Design notes: a minibinder for an AIG2-like gamma-glutamylcyclotransferase domain

The target is a gamma-glutamylcyclotransferase AIG2-like domain-containing protein from Gammaproteobacteria.

Target sequence: MERLFIYGSLGPGRKNHHVVEVIPGIWEAATAKGKLQYEGWGAELGFPGFVPVQDGEDGEEVQGFLLSSEELSAYWAILDEFEGSEYERIEITVKTENGEIVTASIYSLRQLNT

Starting binder, a 94-residue minibinder: LSEEARERVLRHMRERLRRAEEKLREFVEEGIDNVEFLLADLAQIAFVLEELGYPEYERAYDELREAHRRGASREEIERLAEEVIRRFREGLSR

Predicted starting complex, target first:
């Protein structure tokens, strides 16, 4: 079982949802602690990027959706291609609408301050 | 959308189109099974063209996507992909 947290255009009812719609799985509302930054070329189109919080920082609750699937491993390369080089896939802790705490992947803005 | 922002977006999409062209060449010339990766590049371009106010370019992409979904022949995929790339090149030059 692998999980993807989606906060942008891949989400249900959104323009690019067709990219992930073929993945068998369960969708549910969820939140993740972090920040949405409007940086990079995608931000000009209203497409923010998630940035995880650092040690000692309070994050915001970023609203989104969680896709849980046993077949996600077959799609990671395709999703990486869709998101492009300005994003990196990282693992974060996500809270489901039912209050469950799970680990999921997210496409986060690639940080330039390392 | 400012002129600077528009140009940054178009520059990124033109680079993605070059990668899509390369994938199509590999599919046609080397028989590499990369159509889903080609579609991923084209999906982003279709999305951006619509956001820039040119939704008419999406139709060609939708036809290619649907043809792939139903298992169309390599020859039909090649023809449709060439048309998408041609139209997207036009759209990204506006």
């Amino acid at each position: 079982m692998e999980r993807l947290f989606i906060y942008g255009s891949l989400g249900p009812g959104r323009k690019n949802h067709h990219v992930v719609e073929v993945i068998p799985g369960i969708w549910e509302a969820a939140t993740a602690k972090g920040k949405l930054q409007y940086e990079g070329w995608g931000a000009e189109l209203g497409f923010p990027g998630f940035v995880p919080v650092q040690d000692g920082e309070d994050g915001e609750e970023v609203q989104g959706f969680l896709l849980s699937s046993e077949e996600l491993s077959a799609y990671w390369a395709i999703l990486d291609e869709f998101e492009g080089s300005e994003y990196e896939r990282i693992e974060i802790t996500v809270k489901t609408e039912n209050g469950e705490i799970v680990t999921a992947s997210i496409y986060s803005l690639r940080q330039l301050n390392t | 959308l400012s002129e600077e922002a528009r140009e940054r977006v178009l520059r990124h999409m033109r680079e993605r189109l070059r990668r899509a062209e390369e994938k199509l060449r590999e599919f046609v010339e080397e028989g590499i099974d990369n159509v889903e990766f080609l579609l991923a590049d084209l999906a982003q371009i279709a999305f951006v063209l619509e956001e820039l106010g040119y939704p008419e370019y999406e139709r060609a992409y939708d036809e290619l996507r649907e043809a792939h979904r139903r298992g169309a022949s390599r020859e039909e995929i090649e023809r449709l992909a060439e048309e998408v790339i041609r139209r997207f090149r036009e759209g990204l030059s506006r």

Every structure and every binding outcome below is computed, judged by how favorable a model finds the interface, and nothing has been measured.

1. The first edit is Q44→L, in the middle of the binder's helix 2. Q44 rests against target W41 and F82, and its side chain hydrogen-bonds to the backbone of F82. The Q44→L variant shows poorer predicted binding than the starting design, which stays the best design so far. The model does not settle on a placement for L44, so its contacts can't be read. A likely reason is that leucine, being nonpolar, cannot replace the hydrogen bond.

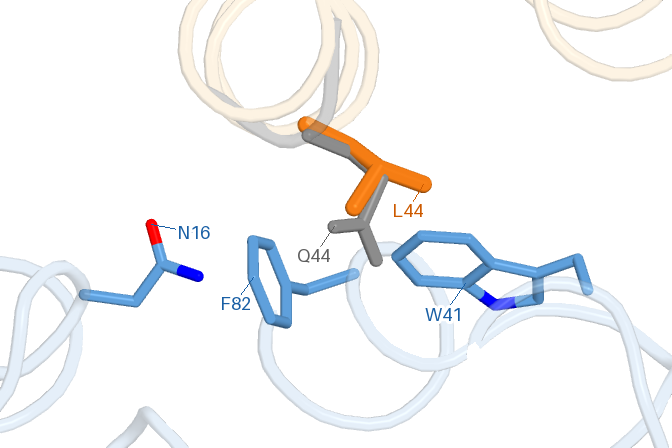
Q44→L near target N16, W41 and F82, with the old side chain in gray, the new one in orange and the target's residues in blue. Only one of the repeated predictions is pictured each time, with dashes for its possible hydrogen bonds; the text follows the consensus of the predictions, so the two can differ.

2. This round tries D41→N, also on helix 2. D41 sits close to target E81, and both are negatively charged. Predicted engagement of the target by the D41→N variant intensifies by a large margin, and N41 is carried forward. N41 now touches E81 and hydrogen-bonds to it, although binder K23 loses its salt bridge with the same residue. The probable reason is that a repulsion between like charges has been replaced by a neutral, polar contact.

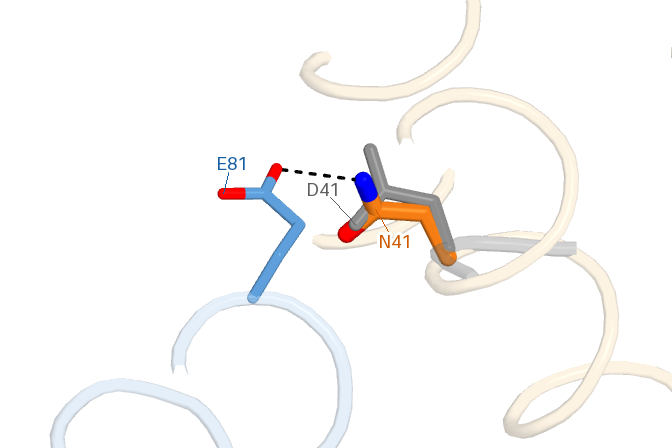
D41→N beside target E81.

3. Four edits go in together: H12→R/F47→S/E50→L/E58→K. H12, on helix 1, touches target W41 and E86 and hydrogen-bonds to W41. On helix 2, the binder's F47 lies against target S9, K15, N16 and F47, while E50 forms a salt bridge with K15. E58, on helix 3, makes a second salt bridge with K15. Together the edits are predicted to have a neutral influence on binding, so none is kept. R12 still touches W41, and S47 keeps K15 and gains a hydrogen bond to N16. L50 and K58 find no steady partner, but binder E51 picks up a salt bridge with K15 and Y61 a hydrogen bond to target H18. Perhaps these gains offset the losses; the round cannot separate the four.

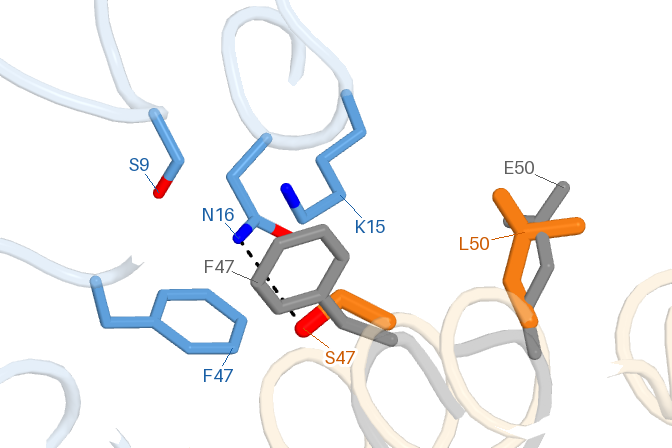
F47→S and E50→L near target S9, K15, N16 and F47.

4. The edit is A40→E, one position before N41 on helix 2. The small A40 sits against target E81 and F82. The A40→E variant shows far poorer predicted binding, and A40 stays. E40 reaches V19, I78 and F82 on the target. The likely trouble is a larger, negatively charged side chain in a largely nonpolar spot with acidic E81 nearby.

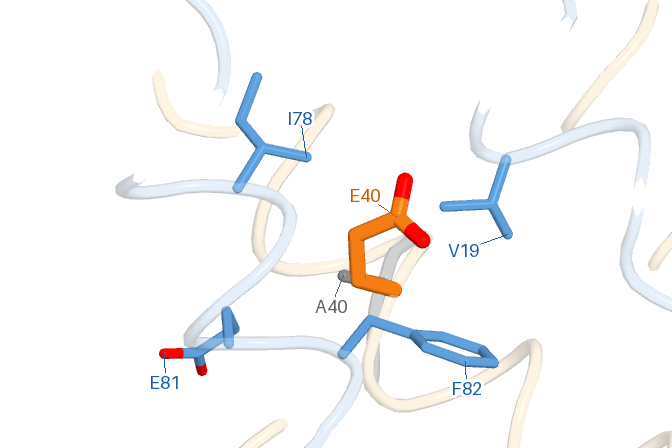
A40→E near target V19, I78, E81 and F82.

5. The edits are R16→M/E51→S/E58→D/Y61→L. From helix 1, R16's side chain hydrogen-bonds to the backbone of target E81, F82 and E83. E51, on helix 2, touches target F47; on helix 3, E58 pairs with K15 and Y61 covers H18. Predicted engagement of the target by this variant wanes sharply, and the best design so far is unchanged. None of the four new side chains is placed with confidence. Methionine cannot supply R16's hydrogen bonds, which may be part of the loss, but the edits came as a set and no single one can be blamed.

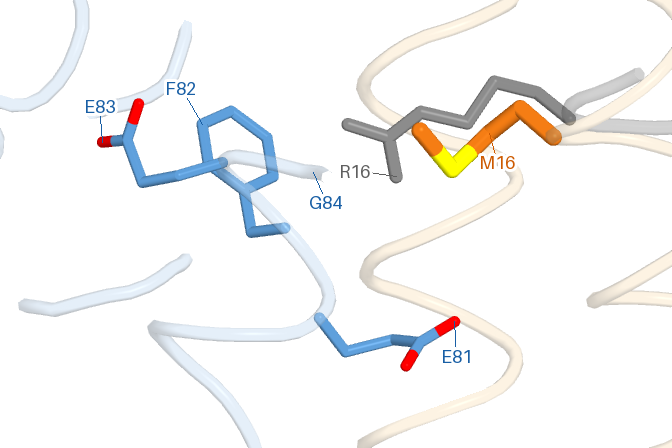
R16→M near target E81, F82, E83 and G84.

6. The edits are L1→M/F37→L/E50→D/V84→T. L1, at the binder's start, touches target E44. F37, on helix 2, lies against A77, I78 and E81, and E50 holds its salt bridge with K15. V84, on helix 4, has no steady target contact. The combination is predicted to favor binding to the target, and all four edits are carried forward. M1 adds target L45 to its contacts, L37 keeps I78 and E81 but gives up A77, D50 keeps the salt bridge, and T84 still touches nothing. The changes are conservative in character, and the contacts don't show which one helps.

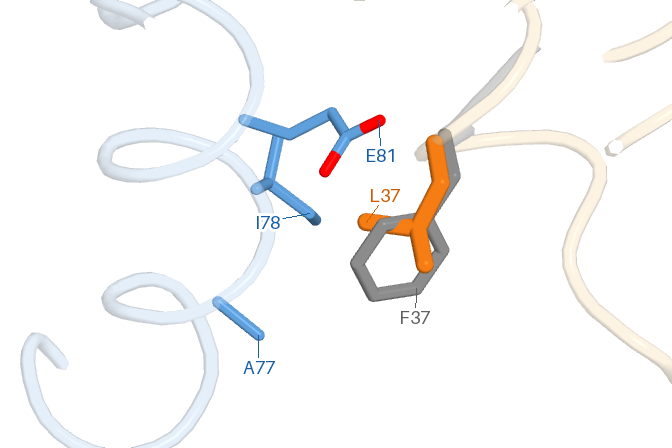
F37→L near target A77, I78 and E81.

7. This round combines R8→Q/N41→H/E58→K. R8, on helix 1, forms a salt bridge with target E44; N41 hydrogen-bonds to E81; E58 pairs with K15. The variant shows far poorer predicted binding, and the three original residues stay. Q8 turns to target W41, H41 keeps both the touch and the hydrogen bond to E81, and K58 has no steady contact. Binder E51 gains a salt bridge with K15 and Y61 a hydrogen bond to H18, while R19 loses E81. Two charge pairs are gone, which may matter, but the contacts don't account for so large a drop.

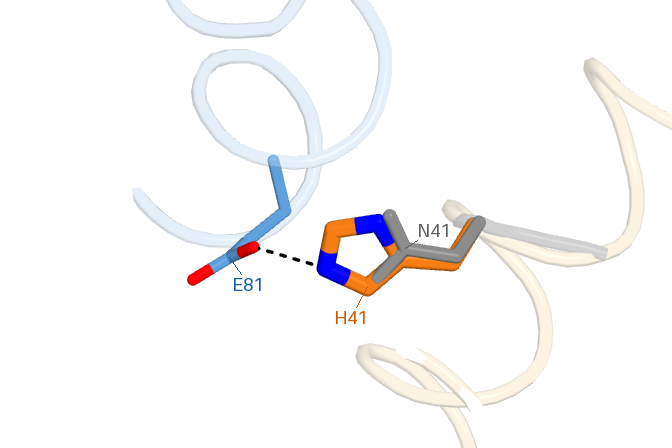
N41→H beside target E81.

8. The edits are L37→A/V48→I/E51→H, all on helix 2. L37 lies against target I78 and E81, V48 against W41 and L45, and E51 against L45 and F47. Predicted engagement of the target by this variant wanes, and the best design so far stands. I48 keeps both of V48's partners, and H51 adds a hydrogen bond to the backbone of L45. A37, however, makes only slight contact with I78 and E81. The shorter side chain probably leaves that area poorly filled, though the edits can't be separated.

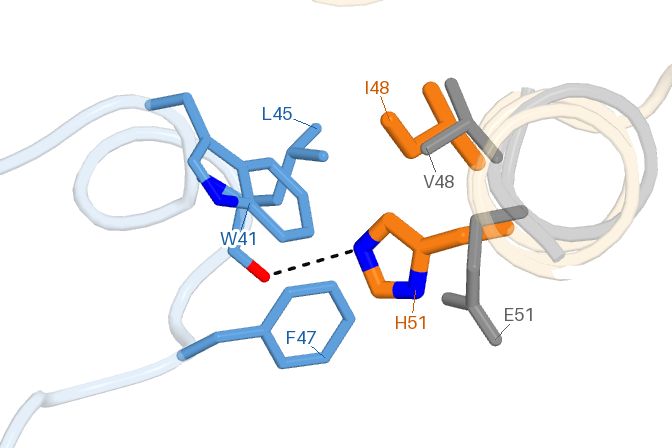
V48→I and E51→H near target W41, L45 and F47.

9. The edits are A40→D/F47→M/Y61→T/R65→K. A40 touches target E81 and F82; the binder's F47 covers S9, K15, N16 and F47; Y61 and R65, both on helix 3, rest against H18. This combination is predicted to disfavor binding strongly, and nothing is kept. The model gives no reliable position for any of the new side chains. One plausible cause is D40, which brings a negative charge near E81, but the round does not isolate it.

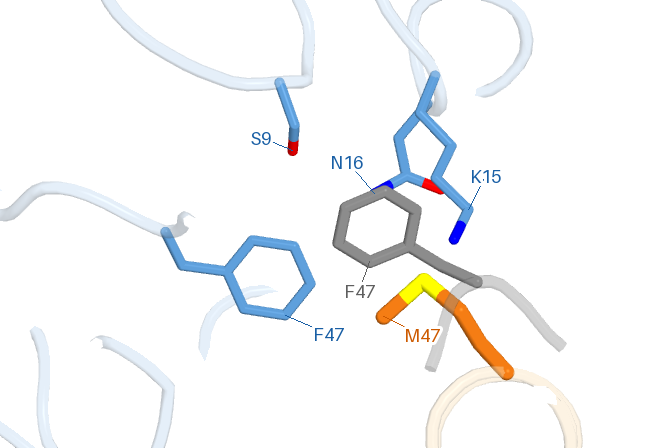
F47→M near target S9, K15, N16 and F47.

10. The edit is E78→R, on helix 4, where E78 has no steady contact with the target. The E78→R variant shows essentially unchanged predicted binding, and E78 stays. R78 touches nothing on the target either, so even a full reversal of charge probably has little to act on here.

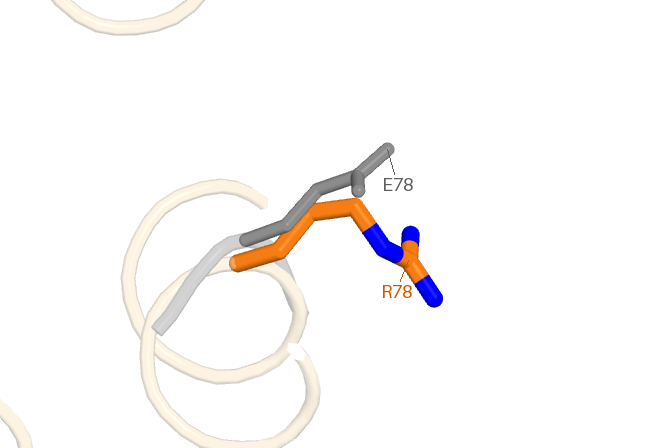
E78→R, with no target residue close enough to be drawn.

11. The edit is A5→Y, near the start of helix 1, where A5 sits against target E44. Predicted engagement of the target by the A5→Y variant wanes, and A5 stays. Y5 still touches E44, but its neighbors suffer: R8 loses its salt bridge with E44, V9 loses contact with E44, and H12 loses its hydrogen bond to W41. The bulkier ring likely crowds them.

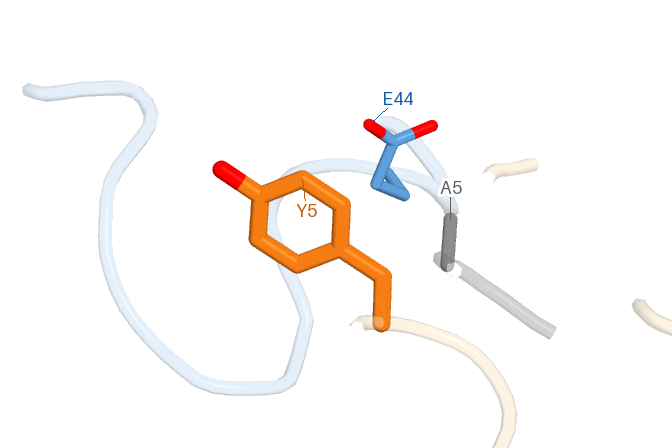
A5→Y beside target E44.

12. The edits are K23→E/V48→E/E51→M. K23, on helix 1, makes only marginal contact with target E81. On helix 2, V48 rests against W41 and L45, and E51 against L45 and F47. The combination is predicted to disfavor binding, and the best design so far is retained. E23 puts a negative charge near E81, E48 keeps W41 and L45, and M51 keeps only L45. Binder Q44 also loses its hydrogen bond to F82's backbone. Like charges at E23 and E81 are a reasonable suspect, but not a proven one.

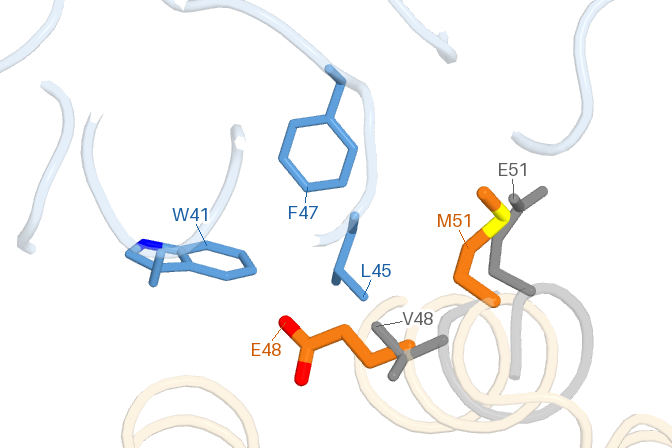
V48→E and E51→M near target W41, L45 and F47.

13. The edits are M1→F/A5→V/R19→K/R65→G. M1 touches target E44 and L45, and A5 touches E44. R19, on helix 1, forms a salt bridge with E81, and R65, on helix 3, rests against H18. The variant shows far poorer predicted binding, and all four originals stay. No new side chain is confidently placed, so the contacts offer no explanation. Glycine does remove R65's side chain entirely, a possible contributor.

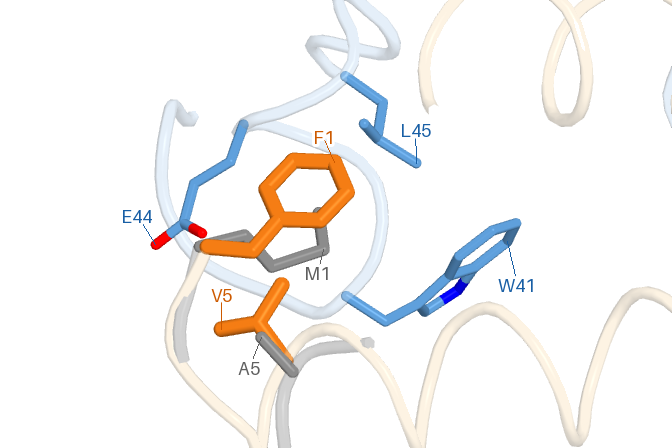
M1→F and A5→V near target W41, E44 and L45.

14. The edits are L38→A/F47→M/E66→R. L38, on helix 2, and E66, on helix 3, have no steady target contact; the binder's F47 lies against target S9, K15, N16 and F47. Predicted engagement of the target by this variant intensifies, and all three edits are carried forward. M47 keeps K15 and F47 but lets go of S9 and N16. A38 and R66 still touch nothing. Elsewhere, R8 loses its salt bridge with E44, V9 loses E44 and Q44 loses W41. Fewer contacts accompany a better result, so the contacts don't explain the gain.

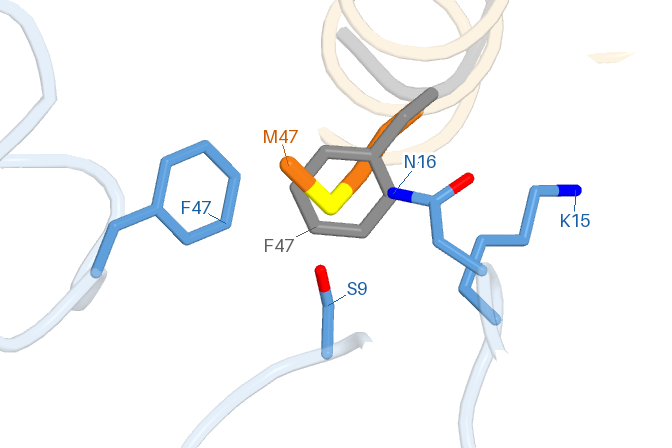
F47→M near target S9, K15, N16 and F47.

15. The edits are R16→Y/L37→N/D50→N. R16's side chain hydrogen-bonds to the backbone of target E81, F82 and E83, L37 touches I78 and E81, and D50 forms a salt bridge with K15. Together they are predicted to disfavor binding strongly, and none is adopted. Y16 keeps a hydrogen bond only to F82's backbone, N37 keeps only I78, and N50 hardly meets K15. Asparagine carries no charge to pair with that lysine, which probably contributes.

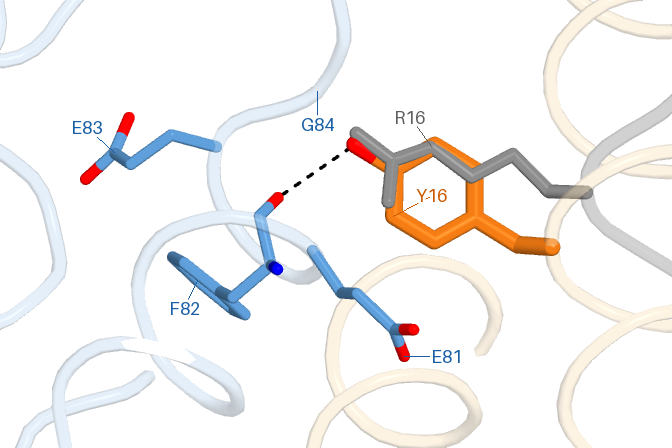
R16→Y near target E81, F82, E83 and G84.

16. The edits are R16→Q/A40→L/Y61→D/R65→H. R16 hydrogen-bonds to the backbone of target E81, F82 and E83; A40 touches E81 and F82; Y61 and R65 rest against H18. The variant shows far poorer predicted binding, and the best design so far holds. The whole binder shifts on the target. L40 now lies among V19, V20, V22, Y75 and L79, Q16 keeps a hydrogen bond only to E81's backbone, and D61 and H65 have no steady contact. The larger L40 may be what forces the shift, though the other edits could share in it.

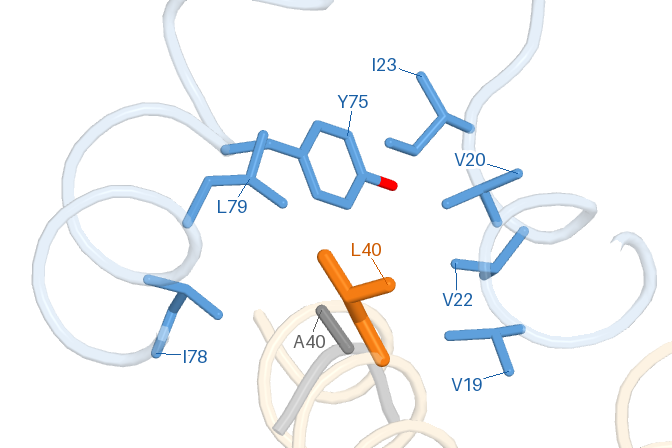
A40→L near target V19, V20, V22, I23, Y75, I78 and L79, with the old binder laid onto the new pose.

The best design overall is the one from round 14. It carries D41→N, L1→M/F37→L/E50→D/V84→T and L38→A/F47→M/E66→R, and is predicted to bind far better than the starting design.

Final binder: MSEEARERVLRHMRERLRRAEEKLREFVEEGIDNVELALANLAQIAMVLDELGYPEYERAYDELRRAHRRGASREEIERLAEETIRRFREGLSR

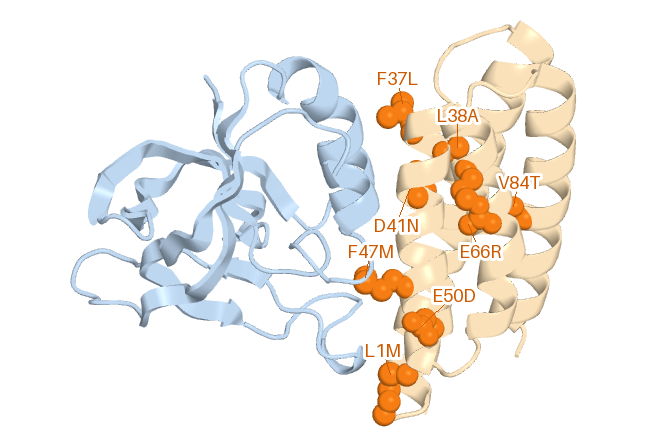
The whole final complex, target in pale blue and binder in pale orange, with the side chains that differ from the start as orange spheres.

What the predictions favor is a binder whose helices 1 and 2 fit closely around target E81 and F82. The clearest lesson is at position 41: facing E81, a neutral, polar asparagine does far better than aspartate. Position 40 favors small alanine. Glutamate alone is costly there, and aspartate and leucine appear only in losing sets. Position 44 favors glutamine, which can hydrogen-bond to F82's backbone. Position 16 favors arginine for the same kind of bond, though its replacements were always tested alongside other edits.

Around this center, the predictions lean toward a medium-sized nonpolar side chain at 37, against I78, and a small one at 5, beside E44. Methionine at 47 belongs to the best design but also to a failed set, so its own value is uncertain. An acid at 50 suits K15, yet losing it was tolerated in one mixed round. Y61 and R65, over H18, are best kept for now, since their replacements appear only in losing sets. The things to avoid are added negative charge near E81 and extra bulk at positions 5 and 40.